The nanobody covered a largely helical patch, along with an adjoining loop, on 5-carboxymethyl-2-hydroxymuconate Delta-isomerase from Shimia. Both the structures and the outcomes here were computed, and no assay stands behind them.

Target sequence: MPHLILEHSSELSESHDITALMDAVFDLASAHPVFAAAPAAVKVRSIACTNVRSGLTPETFAHLTVKMLSGRSTEAKAGLAEDLLRLLHTHLTGVGSLSVEPVDMEREVYRKRAL

Starting nanobody: QVQLQESGGGSVQAGGSLKLSCAASGRTSDIAIMGWFRQAPGQDREFVATILRDGSAFYADSVKGRFTISRDNAKNTGYLQMNSLKPEDTAVYYCAARLPIRRRGSTAEYYWGQGTQVTVSS

Folding the sequences together gives this model.
């Protein structure tokens, strides 16, 4: 059950349309072959961050963590990350750093309840 | 409500081509995702391709380079161009569509067509 979490420098909330980006991330993830077995299980959210420090100019950033249950190949995870990075690039012009990080969750310990 | 009707299925020899169409009716101005899935006898339904409103397309590894998905948003119609067909492509092909999800609490269920048979002989 994937969680897609965008952490970003808080300036982006005013300089970019983060709501539209979250809608686009949801659509891409739910259409993507990596999550084709359960597209309705995709969850997307953003976190605006203050007190950011970076050695880059501009110092703004967005980092998308993709937490998913283990079992996908390295190639599948890399392909998903490249597709999501391209989406971030399209929406977040002028942002100093963009990154996507697929992360495996351990299946045996993950628990959820949905109504 | 969205209703989906597939067309363009049929029989071809290996190496041949077919183009599938999926016509959507009902509340179609809202379709966020159109896609194609397939099911061979005795197997689970398998992802083939999806396309977003902006034209971004995603494919199963088994069809990359041979299949092309497209959509005409004005006609609410999706297409699957299938080239270099192989016997393992034999299946019932189902069109799928999904409406935009609202933030909070919405479900993202696909609407499904009835399917069209594609048969590829050696």
């Amino acid at each position: 059950m994937p969680h897609l979490i965008l952490e970003h420098s808080s300036e982006l909330s005013e300089s970019h349309d983060i709501t539209a980006l979250m809608d686009a991330v949801f659509d891409l993830a739910s259409a993507h072959p990596v999550f084709a077995a359960a597209p309705a299980a995709v969850k997307v959210r953003s976190i605006a961050c203050t007190n950011v420090r970076s050695g880059l100019t501009p110092e703004t950033f967005a980092h998308l963590t993709v937490k998913m249950l283990s079992g996908r190949s390295t190639e599948a995870k890399a392909g998903l990350a490249e597709d999501l990075l391209r989406l971030l690039h399209t929406h977040l012009t002028g942002v100093g750093s963009l990154s996507v990080e697929p992360v495996d969750m351990e299946r045996e310990v993950y628990r959820k309840r949905a109504l | 409500q969205v209703q989906l009707q597939e067309s363009g299925g049929g029989s071809v020899q290996a190496g041949g081509s077919l183009k599938l169409s999926c016509a959507a009716s009902g509340r179609t101005s809202d379709i966020a995702i159109m896609g194609w899935f397939r099911q061979a006898p005795g197997q689970d339904r398998e992802f083939v391709a999806t396309i977003l409103r902006d034209g971004s397309a995603f494919y199963a590894d088994s069809v990359k380079g041979r299949f092309t998905i497209s959509r005409d948003n004005a006609k609410n119609t999706g297409y699957l161009q299938m080239n270099s067909l192989k016997p393992e492509d034999t299946a019932v092909y189902y069109c799928a569509a999904r409406l935009p999800i609202r933030r909070r609490g919405s479900t993202a269920e696909y609407y499904w067509g009835q399917g069209t048979q594609v048969t590829v002989s050696s």

Numbering is sequential along each chain, with no antibody scheme. Every mutation was in the nanobody and was compared with the parent sequence, meaning the best design at that point.

## Design 1

After p.Leu52Trp/p.Arg98Pro/p.Arg103Phe, the binder was predicted to bind far more loosely, and the mutations were dropped. No reliable complex emerged. In the parent, CDR2's Leu52 had rested on target Asp27 and Leu28, while CDR3's Arg98 had touched target Phe26, salt-bridged to Asp27 and hydrogen-bonded to Ser30. Arg103 had no stable partner. Proline cannot replace arginine's polar contacts, but the blame could not be assigned to one mutation.

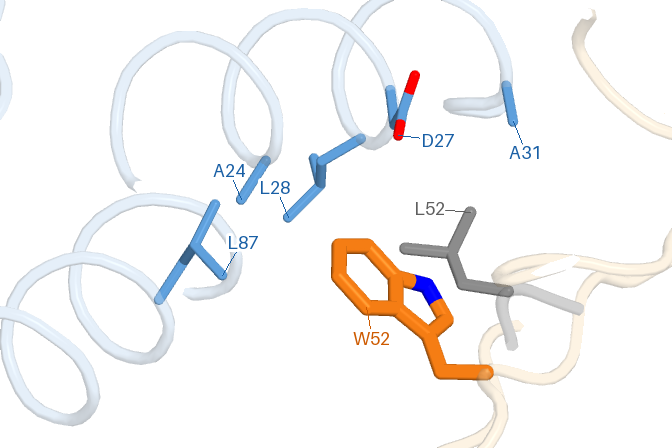
The p.Leu52Trp site near target Asp27, Leu28 and Ala31, with the old side chain gray, the new one orange and target residues blue. These views use one predicted model apiece and draw its polar contacts as dashes; only those that persist from model to model count as bonds in the text.

## Design 2

Basically, p.Ala32Arg/p.Thr50Leu/p.Arg103Lys pushed predicted binding downward, so the parent stayed. Arg32 in CDR1 turned a glancing contact with target Asp27 into a salt bridge, and Lys103 remained unpaired. Leu50 in CDR2 still touched target Ala31 but lost threonine's hydrogen bond to its backbone. The binder shifted, giving up contacts with target His32, Pro33 and Ala36, which the new salt bridge apparently could not offset.

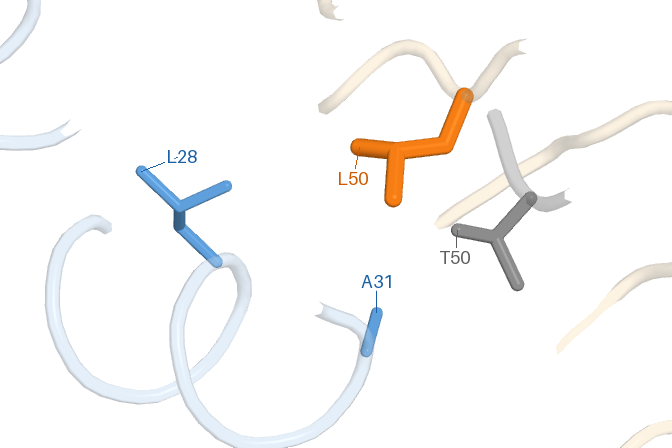
The p.Thr50Leu site beside target Leu28 and Ala31.

## Design 3

According to the prediction, p.Phe58Trp bound about as well as the parent, and it was not kept. Phe58 in CDR2 had lain against target Leu28, Ala31, His32, Pro33 and Asp83. Tryptophan covered much the same surface and hydrogen-bonded to His32 and Asp83, with no net benefit.

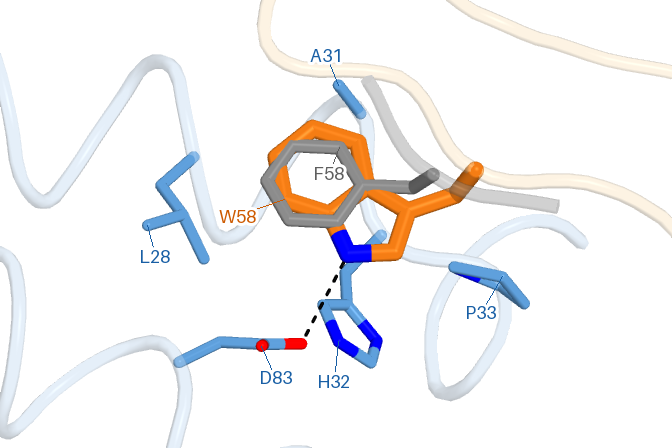
The p.Phe58Trp site among target Leu28, Ala31, His32, Pro33 and Asp83.

## Design 4

With p.Ala108Val, the binder was expected to bind more loosely, and alanine stayed. This CDR3 alanine had nestled against target Phe26 and Ala40, whereas valine only grazed Ala40. The binder's Arg98 also left Phe26. The branched side chain was probably too bulky.

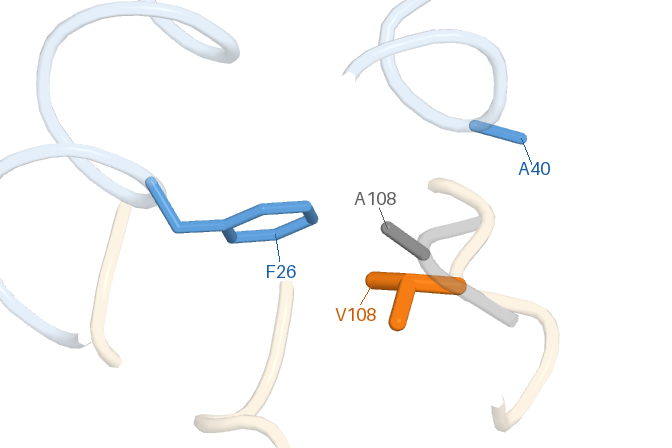
The p.Ala108Val site by target Phe26 and Ala40.

## Design 5

The p.Tyr110Trp mutation pushed predicted binding upward and entered the parent sequence. Like tyrosine, this CDR3 tryptophan leaned on target Pro39, but it also hydrogen-bonded to the backbone of target Ala36. Its indole NH plausibly added an anchor without sacrificing ring packing.

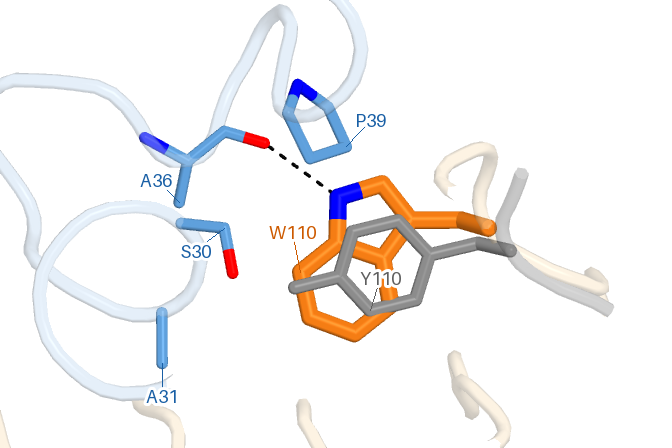
The p.Tyr110Trp site near target Ala36 and Pro39.

## Design 6

In the model, p.Ile33Lys bound far worse than the parent and was discarded. Ile33 in CDR1 had sat against target Asp27 and Ala31, and the lysine variant could not be placed with confidence. Despite the nearby acid, this spot seemed to need nonpolar packing more than a positive charge.

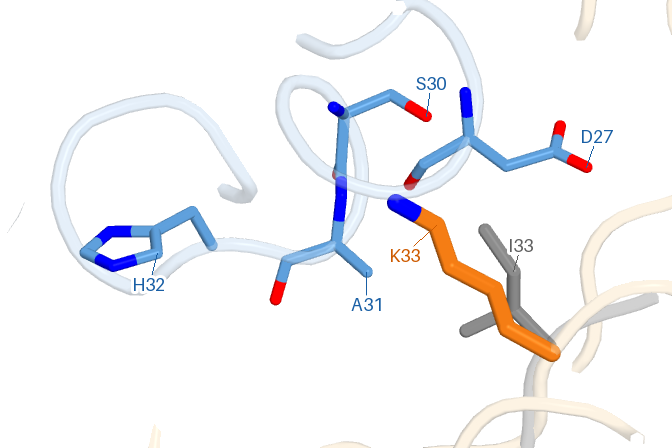
The p.Ile33Lys variant laid onto the earlier pose, near target Asp27, Ser30 and Ala31.

## Design 7

After p.Thr50Val, predicted binding was much looser, so threonine stayed. Valine is nearly the same shape and still touched target Ala31, but it has no hydroxyl to bond with that backbone. The binder moved, breaking the links from its Arg98 to target Asp27 and its Trp110 to target Ala36. With the similar shift in Design 2, this suggested that the hydroxyl held the binder in register.

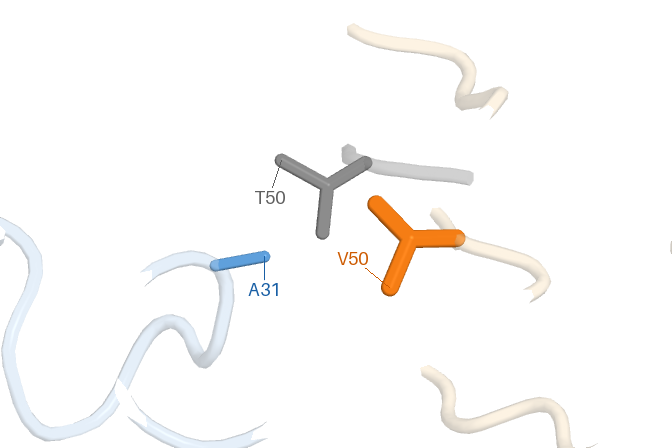
The p.Thr50Val site beside target Ala31.

## Design 8

Basically, p.Arg98Glu sent computed binding downward and was set aside. Arginine's contacts with target Phe26, Asp27 and Ser30 gave way to a negative charge near Asp27, probably trading attraction for repulsion. The binder's Trp110 also lost its backbone hydrogen bond.

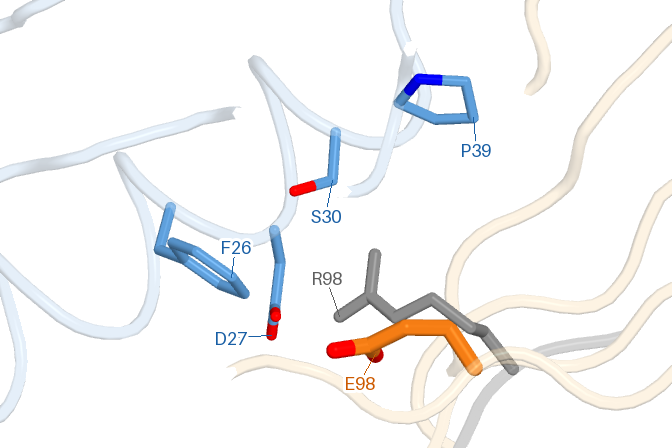
The p.Arg98Glu site near target Phe26, Asp27 and Ser30.

## Design 9

According to the prediction, p.Ser56Leu bound better than the parent and was carried forward. The CDR2 serine had made no lasting contact. Leucine just brushed target Leu28, and the binder's Phe58 settled onto target Ala31. Extra nonpolar cover may have helped, though such light contact explained little.

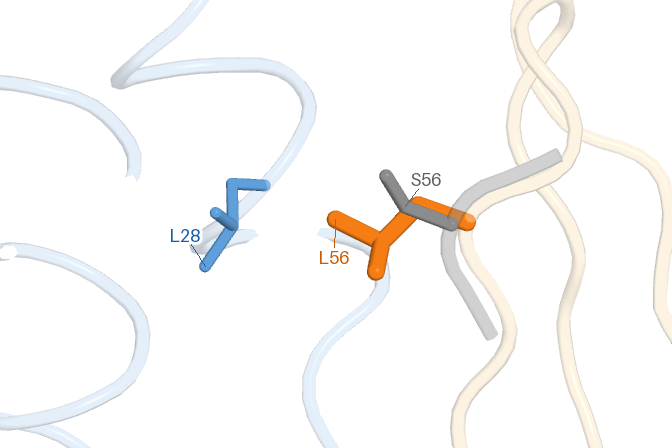
The p.Ser56Leu site near target Leu28.

## Design 10

After p.Phe58Leu, the binder was expected to hold on less tightly, and phenylalanine stayed. Leucine touched target Ala31 and His32 but no longer reached Leu28, Pro33 or Asp83. The binder's Arg98 lost its salt bridge too. A broad ring seemed better suited to spanning this patch.

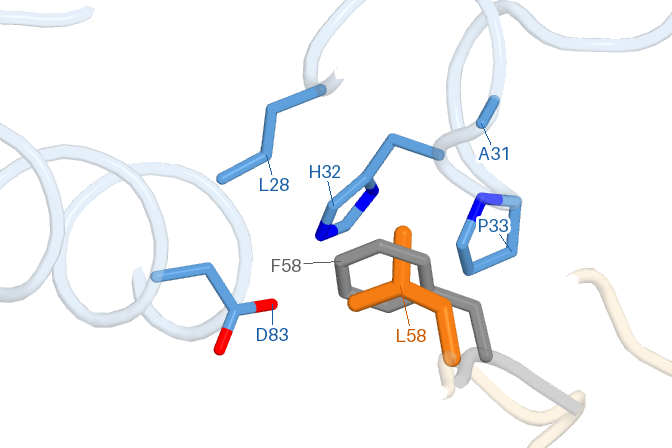
The p.Phe58Leu site among target Leu28, Ala31, His32, Pro33 and Asp83.

## Design 11

Together, p.Pro100Glu/p.Ile101Phe/p.Ser106Gly raised predicted binding, and all three CDR3 mutations joined the parent. Phe101 took over isoleucine's contact with target Phe26. Position 106 stayed off the target, while Glu100, replacing an unengaged proline, came unfavorably close to target Asp27. The binder's Arg102 gained packing on target Asp23 and a salt bridge to Asp27. Aromatic contact or a rearranged loop could have helped, but no mutation was isolated.

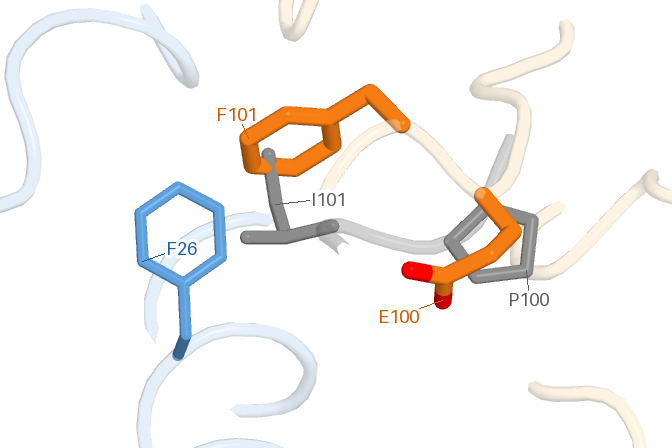
The p.Ile101Phe and p.Pro100Glu sites with target Phe26.

## Design 12

The p.Phe58Met/p.Tyr59Ser/p.Ala108Gly variant was modelled to bind far worse than the parent and was dropped. Met58 kept target Leu28, His32 and Asp83 but missed Ala31 and Pro33. Ser59 lost tyrosine's faint touch on Pro33, and Gly108 left target Phe26 and Ala40. The binder shifted and its Thr50 hydrogen bond broke, perhaps because both sides of the interface were trimmed at once.

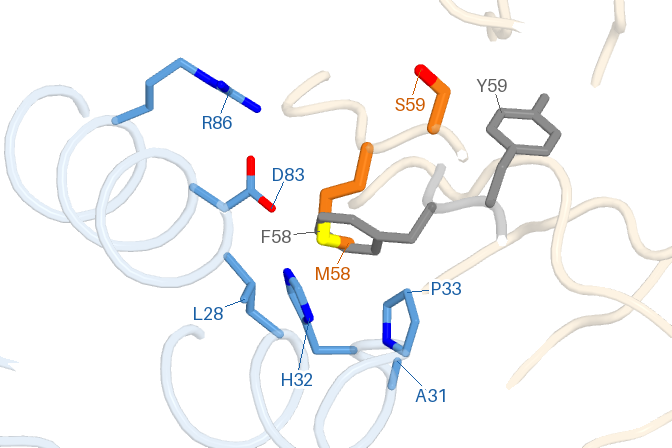
The p.Phe58Met and p.Tyr59Ser sites near target Leu28, His32, Pro33 and Asp83.

## Design 13

After p.Phe101Pro, predicted binding was far weaker, and phenylalanine stayed. Proline still touched target Phe26, but the binder's Arg98 and Arg102 both lost their salt bridges to target Asp27. Proline's constrained backbone may have bent CDR3 out of position.

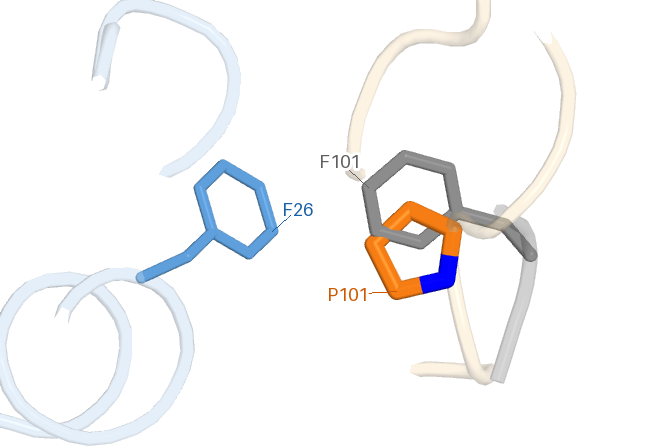
The p.Phe101Pro site beside target Phe26.

## Design 14

On its own, p.Ala108Gly pushed predicted binding downward and was not kept. Without the methyl group, contact with target Phe26 and Ala40 vanished, and the binder's Arg102 lost its bridge to target Asp27. Since valine had also fared worse, alanine looked like the size that fit.

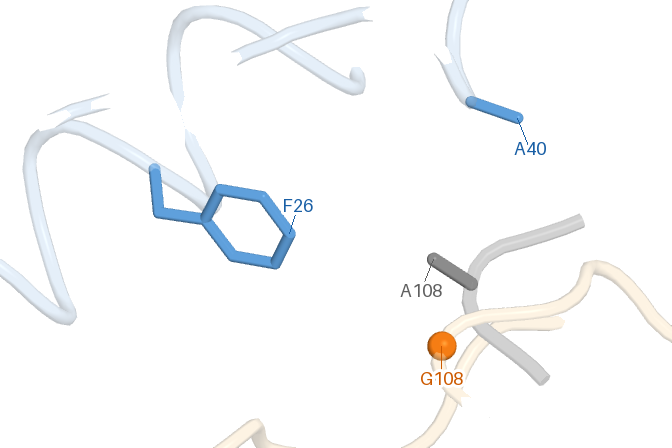
The p.Ala108Gly site by target Phe26 and Ala40.

## Design 15

According to the prediction, p.Leu56Trp/p.Phe58Lys/p.Tyr59Trp bound far worse than the parent, which was retained. Trp56 spread across target Leu28, His32 and Asp83. Lys58 salt-bridged to Asp83 but kept only Pro33 from phenylalanine's packing, and Trp59 made no stable contact. The binder's Arg102 also let go of target Asp27. The new contacts seemingly could not replace those lost.

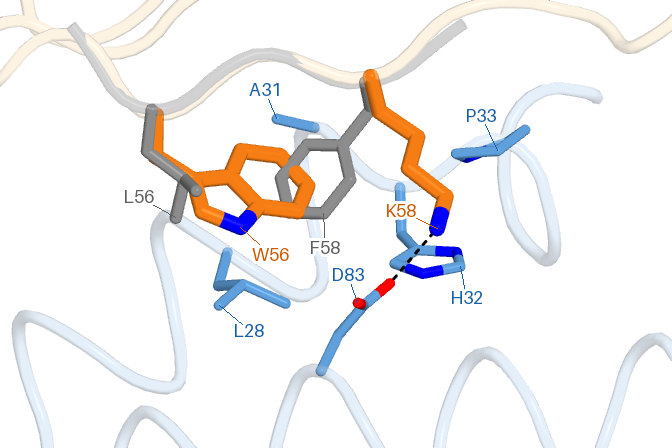
The p.Phe58Lys and p.Leu56Trp sites among target Leu28, His32, Pro33 and Asp83.

## Design 16

After p.Leu52Asn/p.Phe58Tyr/p.Phe101Trp, the binder was expected to bind much more loosely, and none was kept. Asn52 lost leucine's contact with target Asp27, as did the binder's Ile33. Tyr58 retained the ring's contacts except with target Ala31, and Trp101 stayed on target Phe26. Thinner packing around Asp27 was a possible cause, though the larger rings could have contributed.

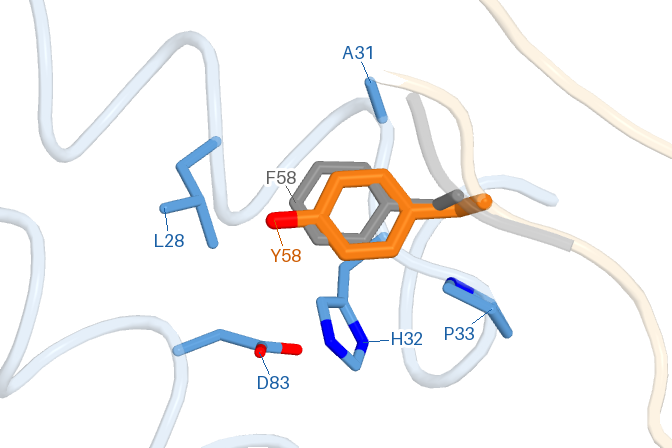
The p.Phe58Tyr site among target Leu28, Ala31, His32, Pro33 and Asp83.

## Design 17

Basically, p.Tyr59Phe left predicted binding about where it was, so tyrosine stayed. Either ring at this CDR2 position only skimmed target Pro33, suggesting that the hydroxyl mattered little.

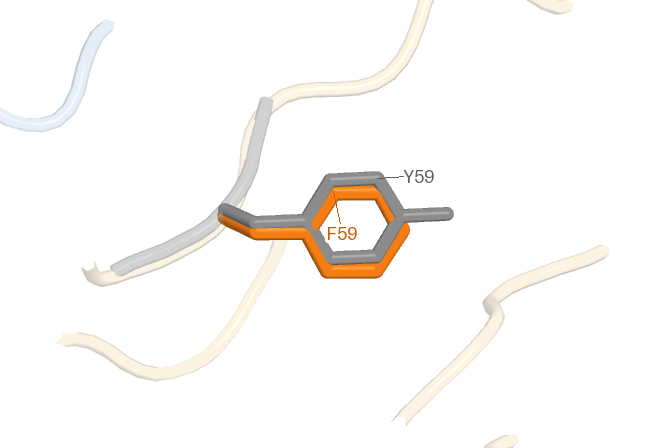
The p.Tyr59Phe site, with no target residue close enough to be drawn.

## What the predictions favored

The best overall was Design 11, carrying p.Ser56Leu/p.Pro100Glu/p.Ile101Phe/p.Ser106Gly/p.Tyr110Trp. It had a confidently modelled interface and was predicted to bind far better than the starting nanobody.

Final sequence: QVQLQESGGGSVQAGGSLKLSCAASGRTSDIAIMGWFRQAPGQDREFVATILRDGLAFYADSVKGRFTISRDNAKNTGYLQMNSLKPEDTAVYYCAARLEFRRRGGTAEWYWGQGTQVTVSS

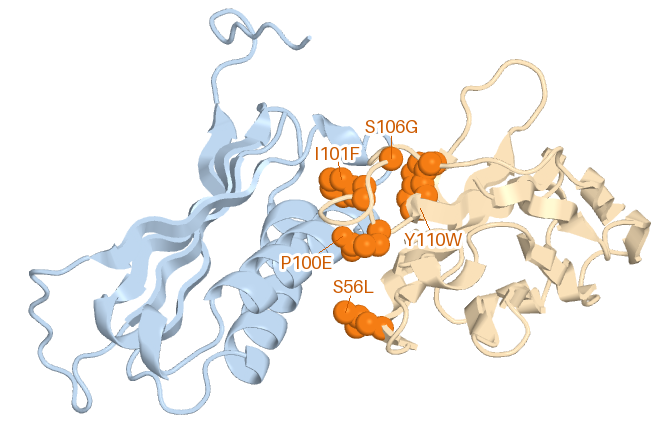
The whole final complex, with the target pale blue, the binder pale orange and side chains that differ from the start as orange spheres.

The predictions favored a binder that gripped the target's exposed backbone, with Thr50 bonding to target Ala31 and Trp110 to target Ala36. Around these anchors they favored nonpolar cover: Ile33 against target Ala31, Phe or Trp at 58 across the Leu28 to Pro33 patch, and Leu56 at its edge. At target Phe26, the best design placed Phe101 and the small Ala108. Its Arg98, Arg102 and Arg103 met the acidic face formed by target Asp23 and Asp27, although only Arg98 was tested alone.

The changes to avoid were removing the hydroxyl at binder position 50, putting lysine at 33, acid at 98 or proline at 101, shrinking 58, and resizing 108. New salt bridges did not rescue designs that gave up established packing or backbone hydrogen bonds.